The surface to be bound on glutamine cyclotransferase from Mucilaginibacter is a mixed one. Small hydrophobic patches lie among acidic side chains, and the edge of a strand leaves backbone groups open to hydrogen bonding. A binder has to fill the greasy patches closely, answer the negative charge and satisfy the exposed backbone, all at once. The binder here is a nanobody, and both chains are numbered sequentially. Structures and binding verdicts alike are computed, not measured, so whether any of these designs really binds is unknown.

Target sequence: MSQMSYKVMMGNGTEQMIRFDPAEFKNLKVWNVSFDNGQKAMLYKLGNEWMQHNESELDSNSLLTIGKQIDHSLTEG

Starting nanobody: QVQLVESGGGLVQAEGSLRLSCLVSGDSFSFAILGWYRQAPGKQREFVARIVDGYGPRYADSVRGRFTISKDNSKKTLYLQMGSLQPEDTAVYYCRLQFSGDYWGQGTQVTVSS

A model of the two together, with the target as the first chain:
């Protein structure tokens, strides 16, 4: 059975399919995000704010949209 | 390597109860997305319940109010308490762990007789 993919609208107006996976990086819980185009990002939550480990890879709008999708998927299922 | 072993399945009468367990080997249990899925004969595997730290538990509509997912981090064990069981709950139940990958157990059969 394959991992669930989610459709998100990126900051540049394009749609991407993402998968996300919890992991640990330097003793912190992180979310590894994989895109269908081969791109990857590592996200984490500080309080209620989503952050990315490598800020140069995602614009602010894409980061927020992806973070909201993770929250929605884990809250709503 | 992560291994998941389900137990606790069996034959139970309708309206009965059953508790499933999933023992997880590995160091990642506490941070993982942990879930139960089920597959009835001739049907696709379907979501049952999920637990992950930082979010409340989530249930499929068909089991909400009857099933309770929980975990014990010290025992690295995921549980599914199933109550008010109906024949439609008959399926093989699988536990799932998502942490740096996606891992499935071999499943445990639950059969609910009328």
């Amino acid at each position: 059975m394959s991992q669930m993919s989610y459709k998100v609208m990126m900051g540049n107006g394009t749609e991407q399919m993402i998968r996300f996976d919890p992991a640990e990086f330097k003793n912190l819980k992180v979310w590894n995000v994989s895109f269908d185009n081969g791109q990857k990002a590592m996200l984490y939550k500080l309080g209620n704010e989503w952050m990315q480990h490598n800020e140069s890879e995602l614009d602010s709008n894409s980061l927020l949209t992806i973070g909201k999708q993770i929250d929605h998927s884990l809250t709503e299922g | 390597q992560v291994q998941l072993v389900e137990s606790g399945g069996g034959l139970v009468q309708a309206e009965g109860s059953l508790r499933l367990s999933c023992l997880v080997s590995g160091d990642s249990f506490s941070f993982a997305i942990l879930g139960w899925y089920r597959q009835a004969p001739g049907k696709q595997r379907e979501f049952v319940a999920r637990i992950v730290d930082g979010y409340g538990p989530r249930y499929a509509d068909s089991v909400r109010g009857r099933f309770t997912i929980s975990k014990d981090n010290s025992k690295k064990t995921l549980y599914l308490q199933m109550g008010s069981l109906q024949p439609e709950d008959t399926a093989v139940y699988y536990c799932r762990l998502q942490f740096s990958g996606d891992y499935w157990g071999q499943g445990t059969q639950v059969t609910v007789s009328s």

In the starting model, three parts of the nanobody share the work. From CDR1, Phe31 lies against target Glu24, and Ile33 sits among target Pro22, Trp31 and Leu74. From CDR2, Arg50, Val52, Tyr55 and Arg58 cover the target's helix around Asp71 and Leu74 and the tail at Glu76. From CDR3, Phe99 covers Pro22, Ala23 and Glu24, while the backbones of Ser100 and Gly101 hydrogen-bond along the strand at Asp21 and Pro22. This design is the first reference. Each step alters the current reference, which is replaced only when a mutation is predicted to improve on it.

### Step 1: S100Y

S100Y puts a large aromatic side chain in the middle of CDR3, and computed binding stays about level. The starting design remains the reference. Ser100 works through its backbone, bonded to target Asp21 and Pro22, and Tyr100 keeps both bonds. The new side chain also reaches target Ala23 and hydrogen-bonds to the backbone of Glu24. The contacts don't show why these additions bring no predicted gain.

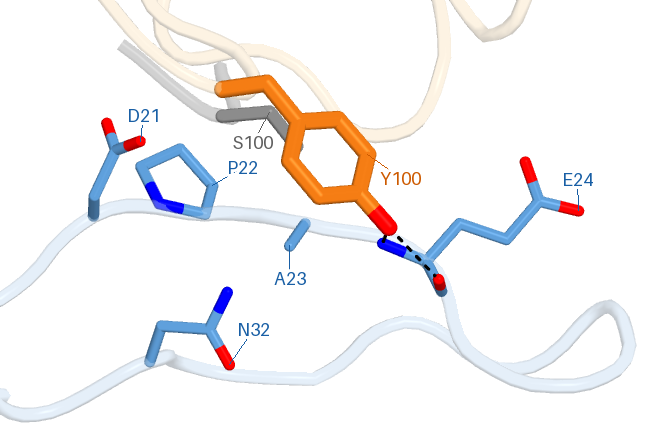
Close-up of S100Y beside target Asp21, Pro22, Ala23 and Glu24, with the old side chain in gray, the new one in orange and the target's residues in blue. Here and below, any dashes link polar atoms that lie close in one sampled model; only those that persist from model to model count as bonds in the text.

### Step 2: F99L

F99L trades an aromatic ring in CDR3 for a smaller, branched aliphatic chain, and the modelled interface improves. The Leu99 design becomes the reference. Phe99 touches target Pro22, Ala23 and Glu24; Leu99 keeps the first two and leaves the acid. Nearby, the binder's Ser28 now hydrogen-bonds to Glu24, and its Phe31 reaches target Leu28. A likely reason is size: a compact hydrophobic group suits the small Pro22 and Ala23 surface and leaves Glu24 to a polar partner.

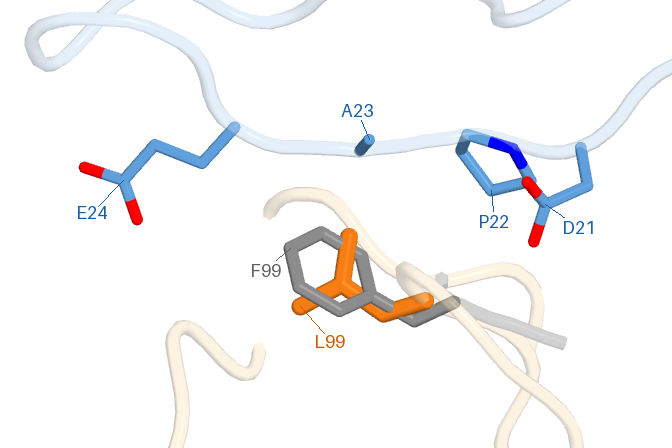
Close-up of F99L beside target Asp21, Pro22, Ala23 and Glu24.

### Step 3: Y55F

Y55F removes a single hydroxyl from CDR2, and the predicted loss is large. The reference keeps Tyr55, which hydrogen-bonds to target Asp71 and lies against Asp71, Leu74 and Thr75. Phe55 has much the same shape but cannot make that hydrogen bond, and the model no longer places the residue reliably. The inference is that an acid facing this ring needs a polar partner, which the ring alone does not supply.

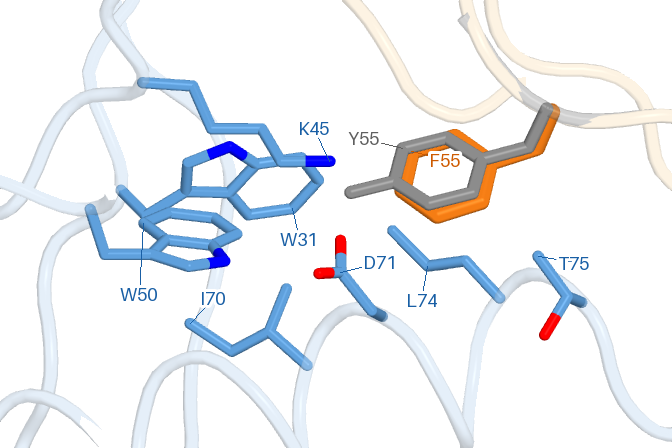
Close-up of Y55F, laid onto the earlier design's pose, near target Asp71, Leu74 and Thr75.

### Step 4: I33L

I33L moves a branch point along a CDR1 side chain without changing its size, and the design is predicted to bind more weakly, so Ile33 stays. Ile33 fills the space between target Pro22, Trp31 and Leu74. Leu33 only grazes Pro22 and Leu74 and loses Trp31. The backbone hydrogen bonds from the binder's Phe31 to target Lys29 and from Ser100 to Asp21 vanish as well, though Gln98 gains contact with Pro22. Shape probably matters here, since hydrophobicity is almost unchanged.

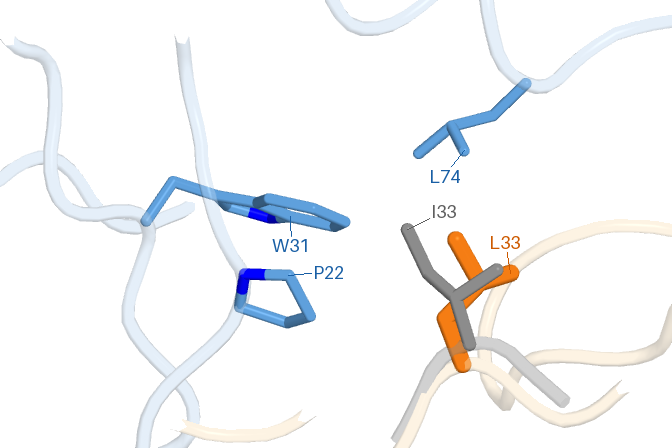
Close-up of I33L among target Pro22, Trp31 and Leu74.

### Step 5: D53S with L99R

D53S and L99R are made together, and computed binding goes down sharply. The reference is unchanged. Asp53, in CDR2, makes only light contact with target Lys29, whereas Leu99 is settled against Pro22 and Ala23. Neither Ser53 nor Arg99 is placed with confidence. A long charged chain is a poor match for a small hydrophobic patch, which may account for part of the loss, but the pair does not show how much each mutation contributes.

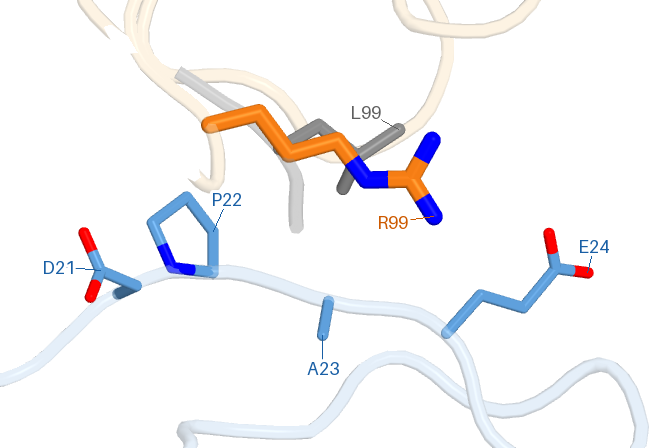
Close-up of L99R beside target Asp21, Pro22, Ala23 and Glu24.

### Step 6: R50S

R50S cuts a long, charged CDR2 side chain down to a small polar one, and a predicted gain follows. The Ser50 design is the new reference. Arg50 hydrogen-bonds to the backbone of target Leu74 and lies against that residue, while Ser50 has no lasting contact with the target. Its neighbors take over: Arg58 now covers Leu74, the backbone of Tyr59 hydrogen-bonds to Glu76, and Arg64 forms a salt bridge with Glu76. The smaller residue may simply make room for these contacts.

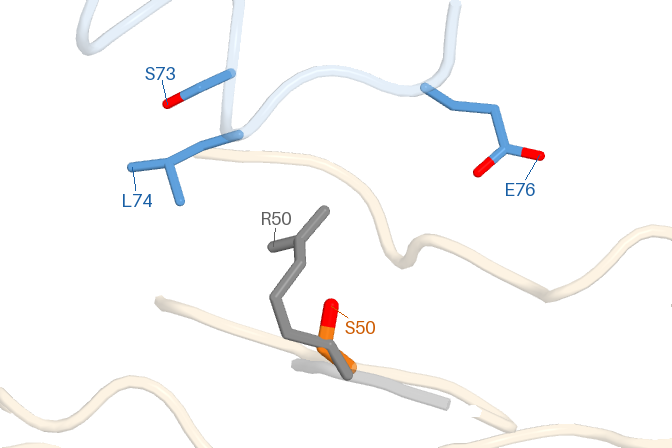
Close-up of R50S near target Ser73, Leu74 and Glu76.

### Step 7: R96A

R96A strips the charged side chain from the start of CDR3, and the modelled interface deteriorates badly. Arg96 therefore stays in the reference. It does no more than brush target Met1 and Ser2, and Ala96 has no trustworthy position in the model. So slight a contact does not explain so large a loss. Arg96 may matter more to the nanobody's own loop than to the target, but the contacts cannot confirm that.

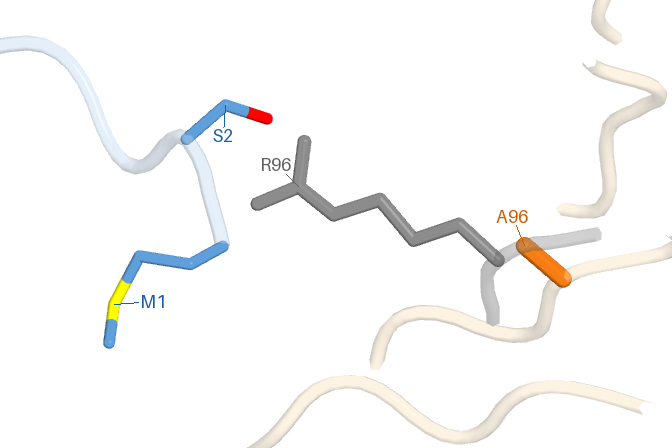
Close-up of R96A near target Met1 and Ser2.

### Step 8: L99P with D102Q

L99P and D102Q both fall in CDR3, and together they are predicted to weaken binding greatly. Neither is kept. Leu99 covers target Pro22 and Ala23; Pro99 only skims Asp21 and Pro22. Asp102 has a faint contact with Met1, and Gln102 has none that lasts. Gln98 gains hydrogen bonds to Asp21 and to the backbone of Phe20, but the Ser28 bond to Glu24 and the Ser100 backbone bond to Asp21 are lost. Proline's rigidity may disturb the loop, though the two mutations are not separated.

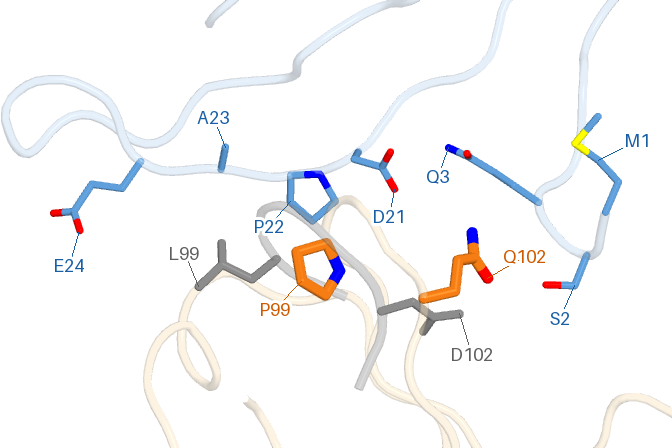
Close-up of L99P and D102Q near target Met1, Gln3, Pro22 and Ala23.

### Step 9: I33A

I33A leaves only a methyl group at the CDR1 position tried in step 4, and computed binding falls steeply. The reference still carries Ile33, which touches target Pro22 and Trp31. Ala33 is not confidently placed. It is probably too small to fill the space that isoleucine occupies.

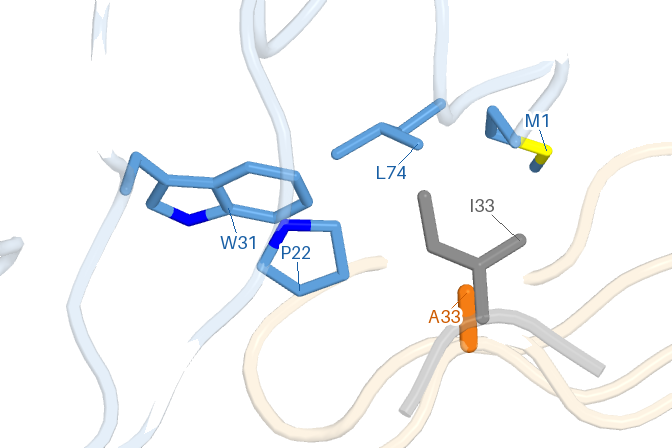
Close-up of I33A near target Pro22, Trp31 and Leu74.

### Step 10: R58L

R58L swaps a positive CDR2 side chain for a hydrophobic one, at a large predicted cost. Arg58 is retained. Both residues lie against target Leu74, Thr75 and Glu76, so contact at the position itself looks the same. What disappears is around it: the backbone bond from Tyr59 to Glu76 and the salt bridge from Arg64 to Glu76. New contacts from Asp53, Tyr55 and Gln98 do not make up for this. Next to an acid, the loss of positive charge is the likeliest reason.

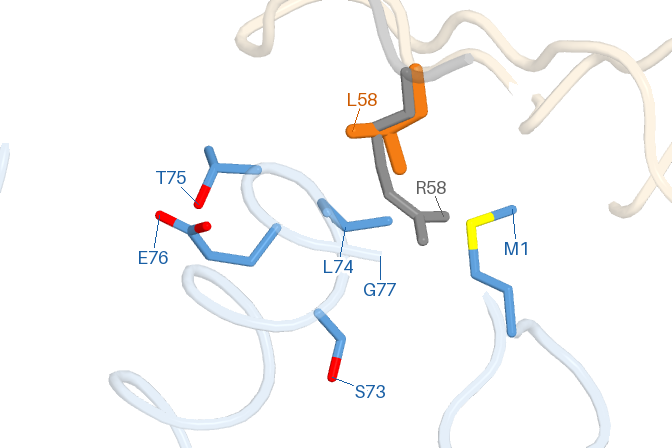
Close-up of R58L near target Leu74, Thr75 and Glu76.

### Step 11: R96M

R96M keeps a long side chain in CDR3 but drops its charge, and the design is predicted to bind far more weakly. The reference does not change. Met96 actually sits more firmly against target Ser2 than Arg96 does, and Gln98 gains hydrogen bonds to Asp21 and the Phe20 backbone. Meanwhile the binder's Phe31 loses its contacts with Asn27 and Leu28 and its backbone bond to Lys29. Length alone evidently does not replace arginine, and its charge may be what is missed.

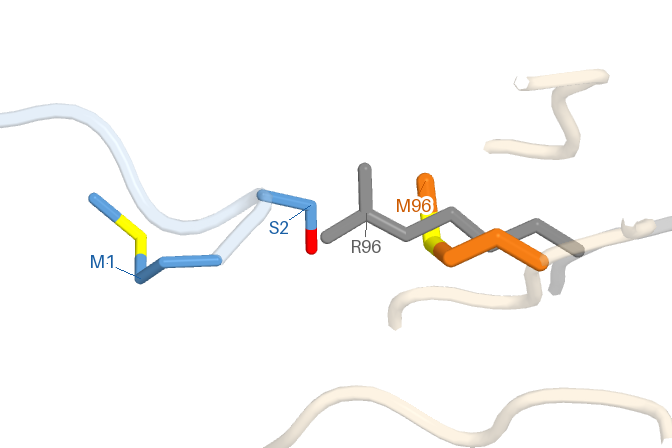
Close-up of R96M near target Met1 and Ser2.

### Step 12: I33P

I33P places a rigid ring in CDR1, and a severe predicted loss results. Ile33 remains in the reference, against target Pro22 and Trp31. The model gives Pro33 no dependable position. Proline is hydrophobic too, so the likely trouble is its shape and stiffness.

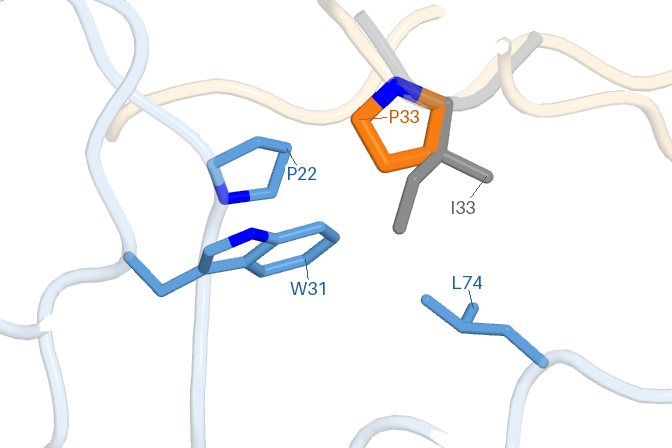
Close-up of I33P, laid onto the earlier design's pose, near target Pro22, Trp31 and Leu74.

### Step 13: S100A

S100A takes away one hydroxyl in CDR3, and the modelled interface worsens, though less drastically than in the step before. Ser100 stays. Its backbone bonds to target Asp21 and Pro22; with Ala100 only the Pro22 bond remains. Because the lost bond comes from the backbone, the hydroxyl's role must be indirect, and the contacts do not reveal it.

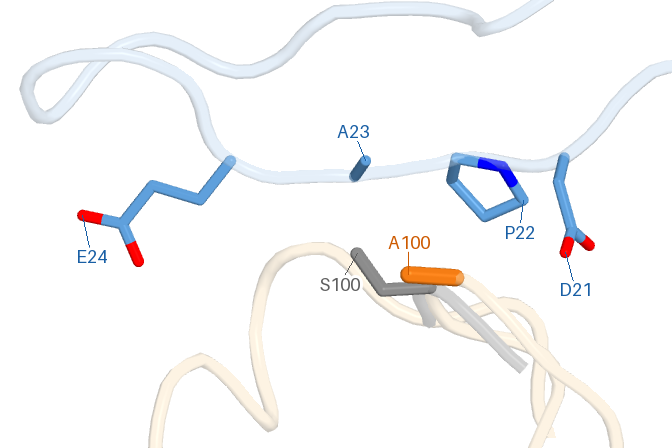
Close-up of S100A near target Asp21, Pro22, Ala23 and Glu24.

### Step 14: R96L

R96L tests a branched hydrophobic chain at the CDR3 position already changed in steps 7 and 11, and computed binding again drops heavily. Arg96 is kept. Its light touch on target Met1 and Ser2 gives way to a Leu96 that the model cannot place with confidence. As with alanine and methionine, the positive charge is gone, which may be the common cause.

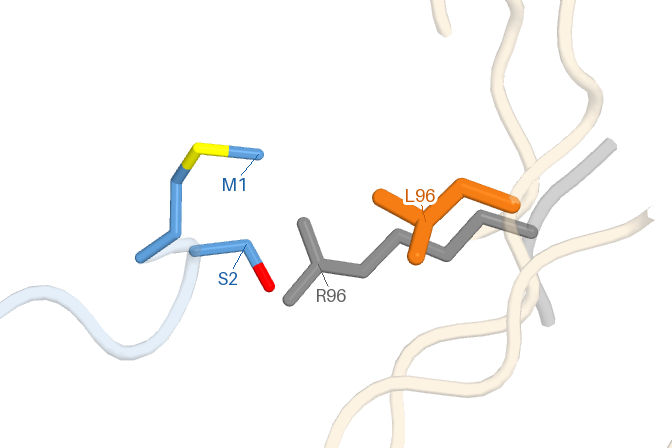
Close-up of R96L near target Met1 and Ser2.

### Step 15: R58T

R58T shortens the CDR2 side chain and removes its charge, and the outcome is a large predicted loss. The reference holds on to Arg58, which lies along target Leu74, Thr75 and Glu76. Thr58 has no reliable placement. It is polar but short and neutral, so it probably can neither span this stretch nor answer Glu76.

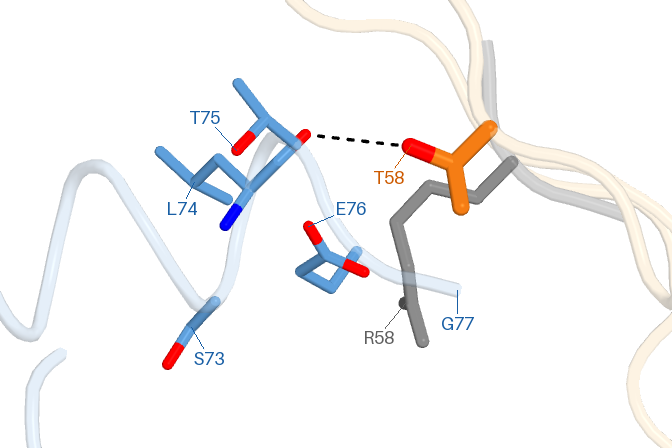
Close-up of R58T near target Leu74, Thr75 and Glu76.

### Step 16: R58K with D102I

R58K and D102I are introduced together, and the pair is predicted to bind more tightly. Both mutations enter the reference. Lys58 keeps the contacts with target Leu74, Thr75 and Glu76 and adds a hydrogen bond to the backbone of Ser73. Ile102 settles against Gln3, where Asp102 had only a weak contact with Met1. Gln98 now hydrogen-bonds to Asp21 and to the Phe20 backbone, and touches Pro22. Lysine preserves the positive charge beside Glu76, a plausible part of the gain, but the credit cannot be divided between the two.

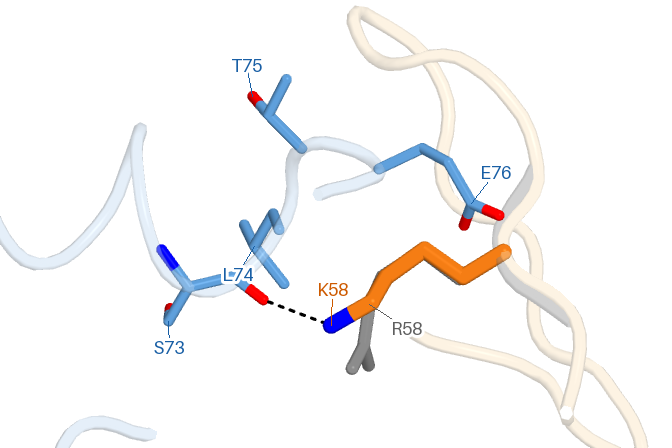
Close-up of R58K near target Ser73, Leu74, Thr75 and Glu76.

### Step 17: I33V with Q98L

I33V trims one carbon from CDR1 while Q98L makes a polar CDR3 residue hydrophobic, and computed binding collapses. The reference stands. Val33 retains all of Ile33's partners, target Pro22, Trp31 and Leu74. Leu98 touches Gln3 and Pro22 but gives up the hydrogen bonds to Asp21 and the Phe20 backbone. That lost polarity is the more visible damage, although the mutations are not tested apart.

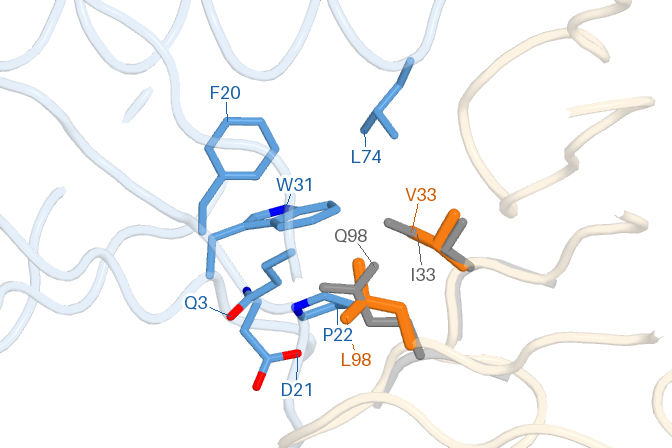
Close-up of Q98L and I33V near target Phe20, Asp21, Pro22, Trp31 and Leu74.

### Step 18: F31N with L99R

F31N replaces a CDR1 aromatic with a small polar residue, and L99R puts a charge in CDR3; the joint result is a large predicted loss. Neither is adopted. Phe31 spans target Glu24, Asn27, Leu28 and Lys29 and bonds to Lys29 through its backbone, while Asn31 touches only Lys29. Arg99 does form a salt bridge with Glu24, but it loses Ala23, and Ser28 loses its bond to Glu24. One new charge pair probably cannot repay the lost hydrophobic cover, whichever mutation costs more.

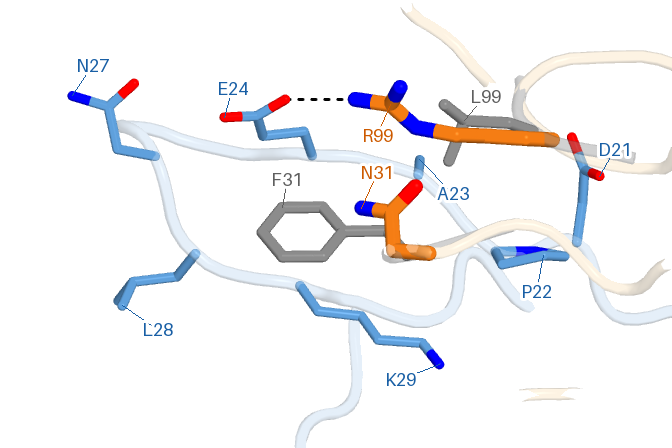
Close-up of F31N and L99R near target Pro22, Ala23, Glu24, Leu28 and Lys29.

### The resulting design

The overall best is the reference from step 16, which carries R50S, R58K, F99L and D102I. It is predicted to bind far more tightly than the starting design, and its modelled interface is confident.

Final nanobody: QVQLVESGGGLVQAEGSLRLSCLVSGDSFSFAILGWYRQAPGKQREFVASIVDGYGPKYADSVRGRFTISKDNSKKTLYLQMGSLQPEDTAVYYCRLQLSGIYWGQGTQVTVSS

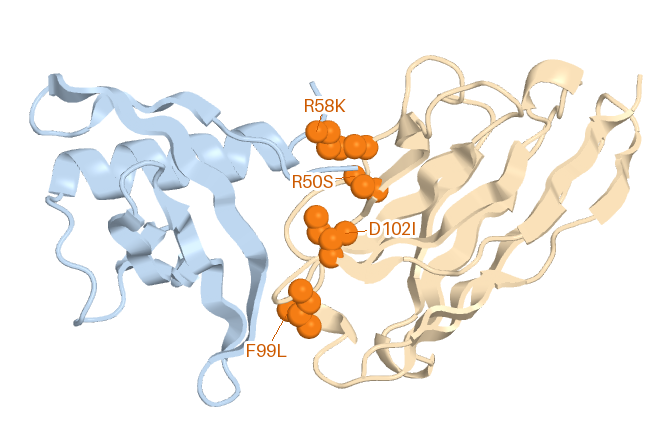
The whole final complex, with the target in pale blue, the binder in pale orange and the side chains that differ from the start as orange spheres.

### What this target wants from a binder

The predictions favor a close hydrophobic fit at the center of the site. Position 33 wants isoleucine, against target Pro22, Trp31 and Leu74; leucine, alanine and proline all lose, and valine was tried only alongside Q98L. Position 99 wants a compact aliphatic chain over Pro22 and Ala23. Leucine improves on phenylalanine, while arginine and proline appear only in losing pairs. Phe31 looks useful for its broad cover, but its one replacement also came in a pair.

Around that center, polar groups need to match the target's acids. Tyr55 should keep its hydroxyl for Asp71. Position 58 needs a long, positive side chain near Glu76: leucine and threonine fail, and lysine does well in company with Ile102. Gln98 appears valuable for its hydrogen bonds to Asp21 and the Phe20 backbone, though that too rests on a paired test. Ser100 is best left alone, since tyrosine gains nothing and alanine loses.

Two positions are easy to misread. Arg96 hardly meets the target, yet alanine, methionine and leucine there are all predicted to be very costly. Arg50 has clear contacts, yet serine is predicted to be better. On this site, then, the predictions advise against judging a residue by its contacts alone, against removing charge at positions 58 and 96, and against putting bulk or charge where a small hydrophobic group already fits.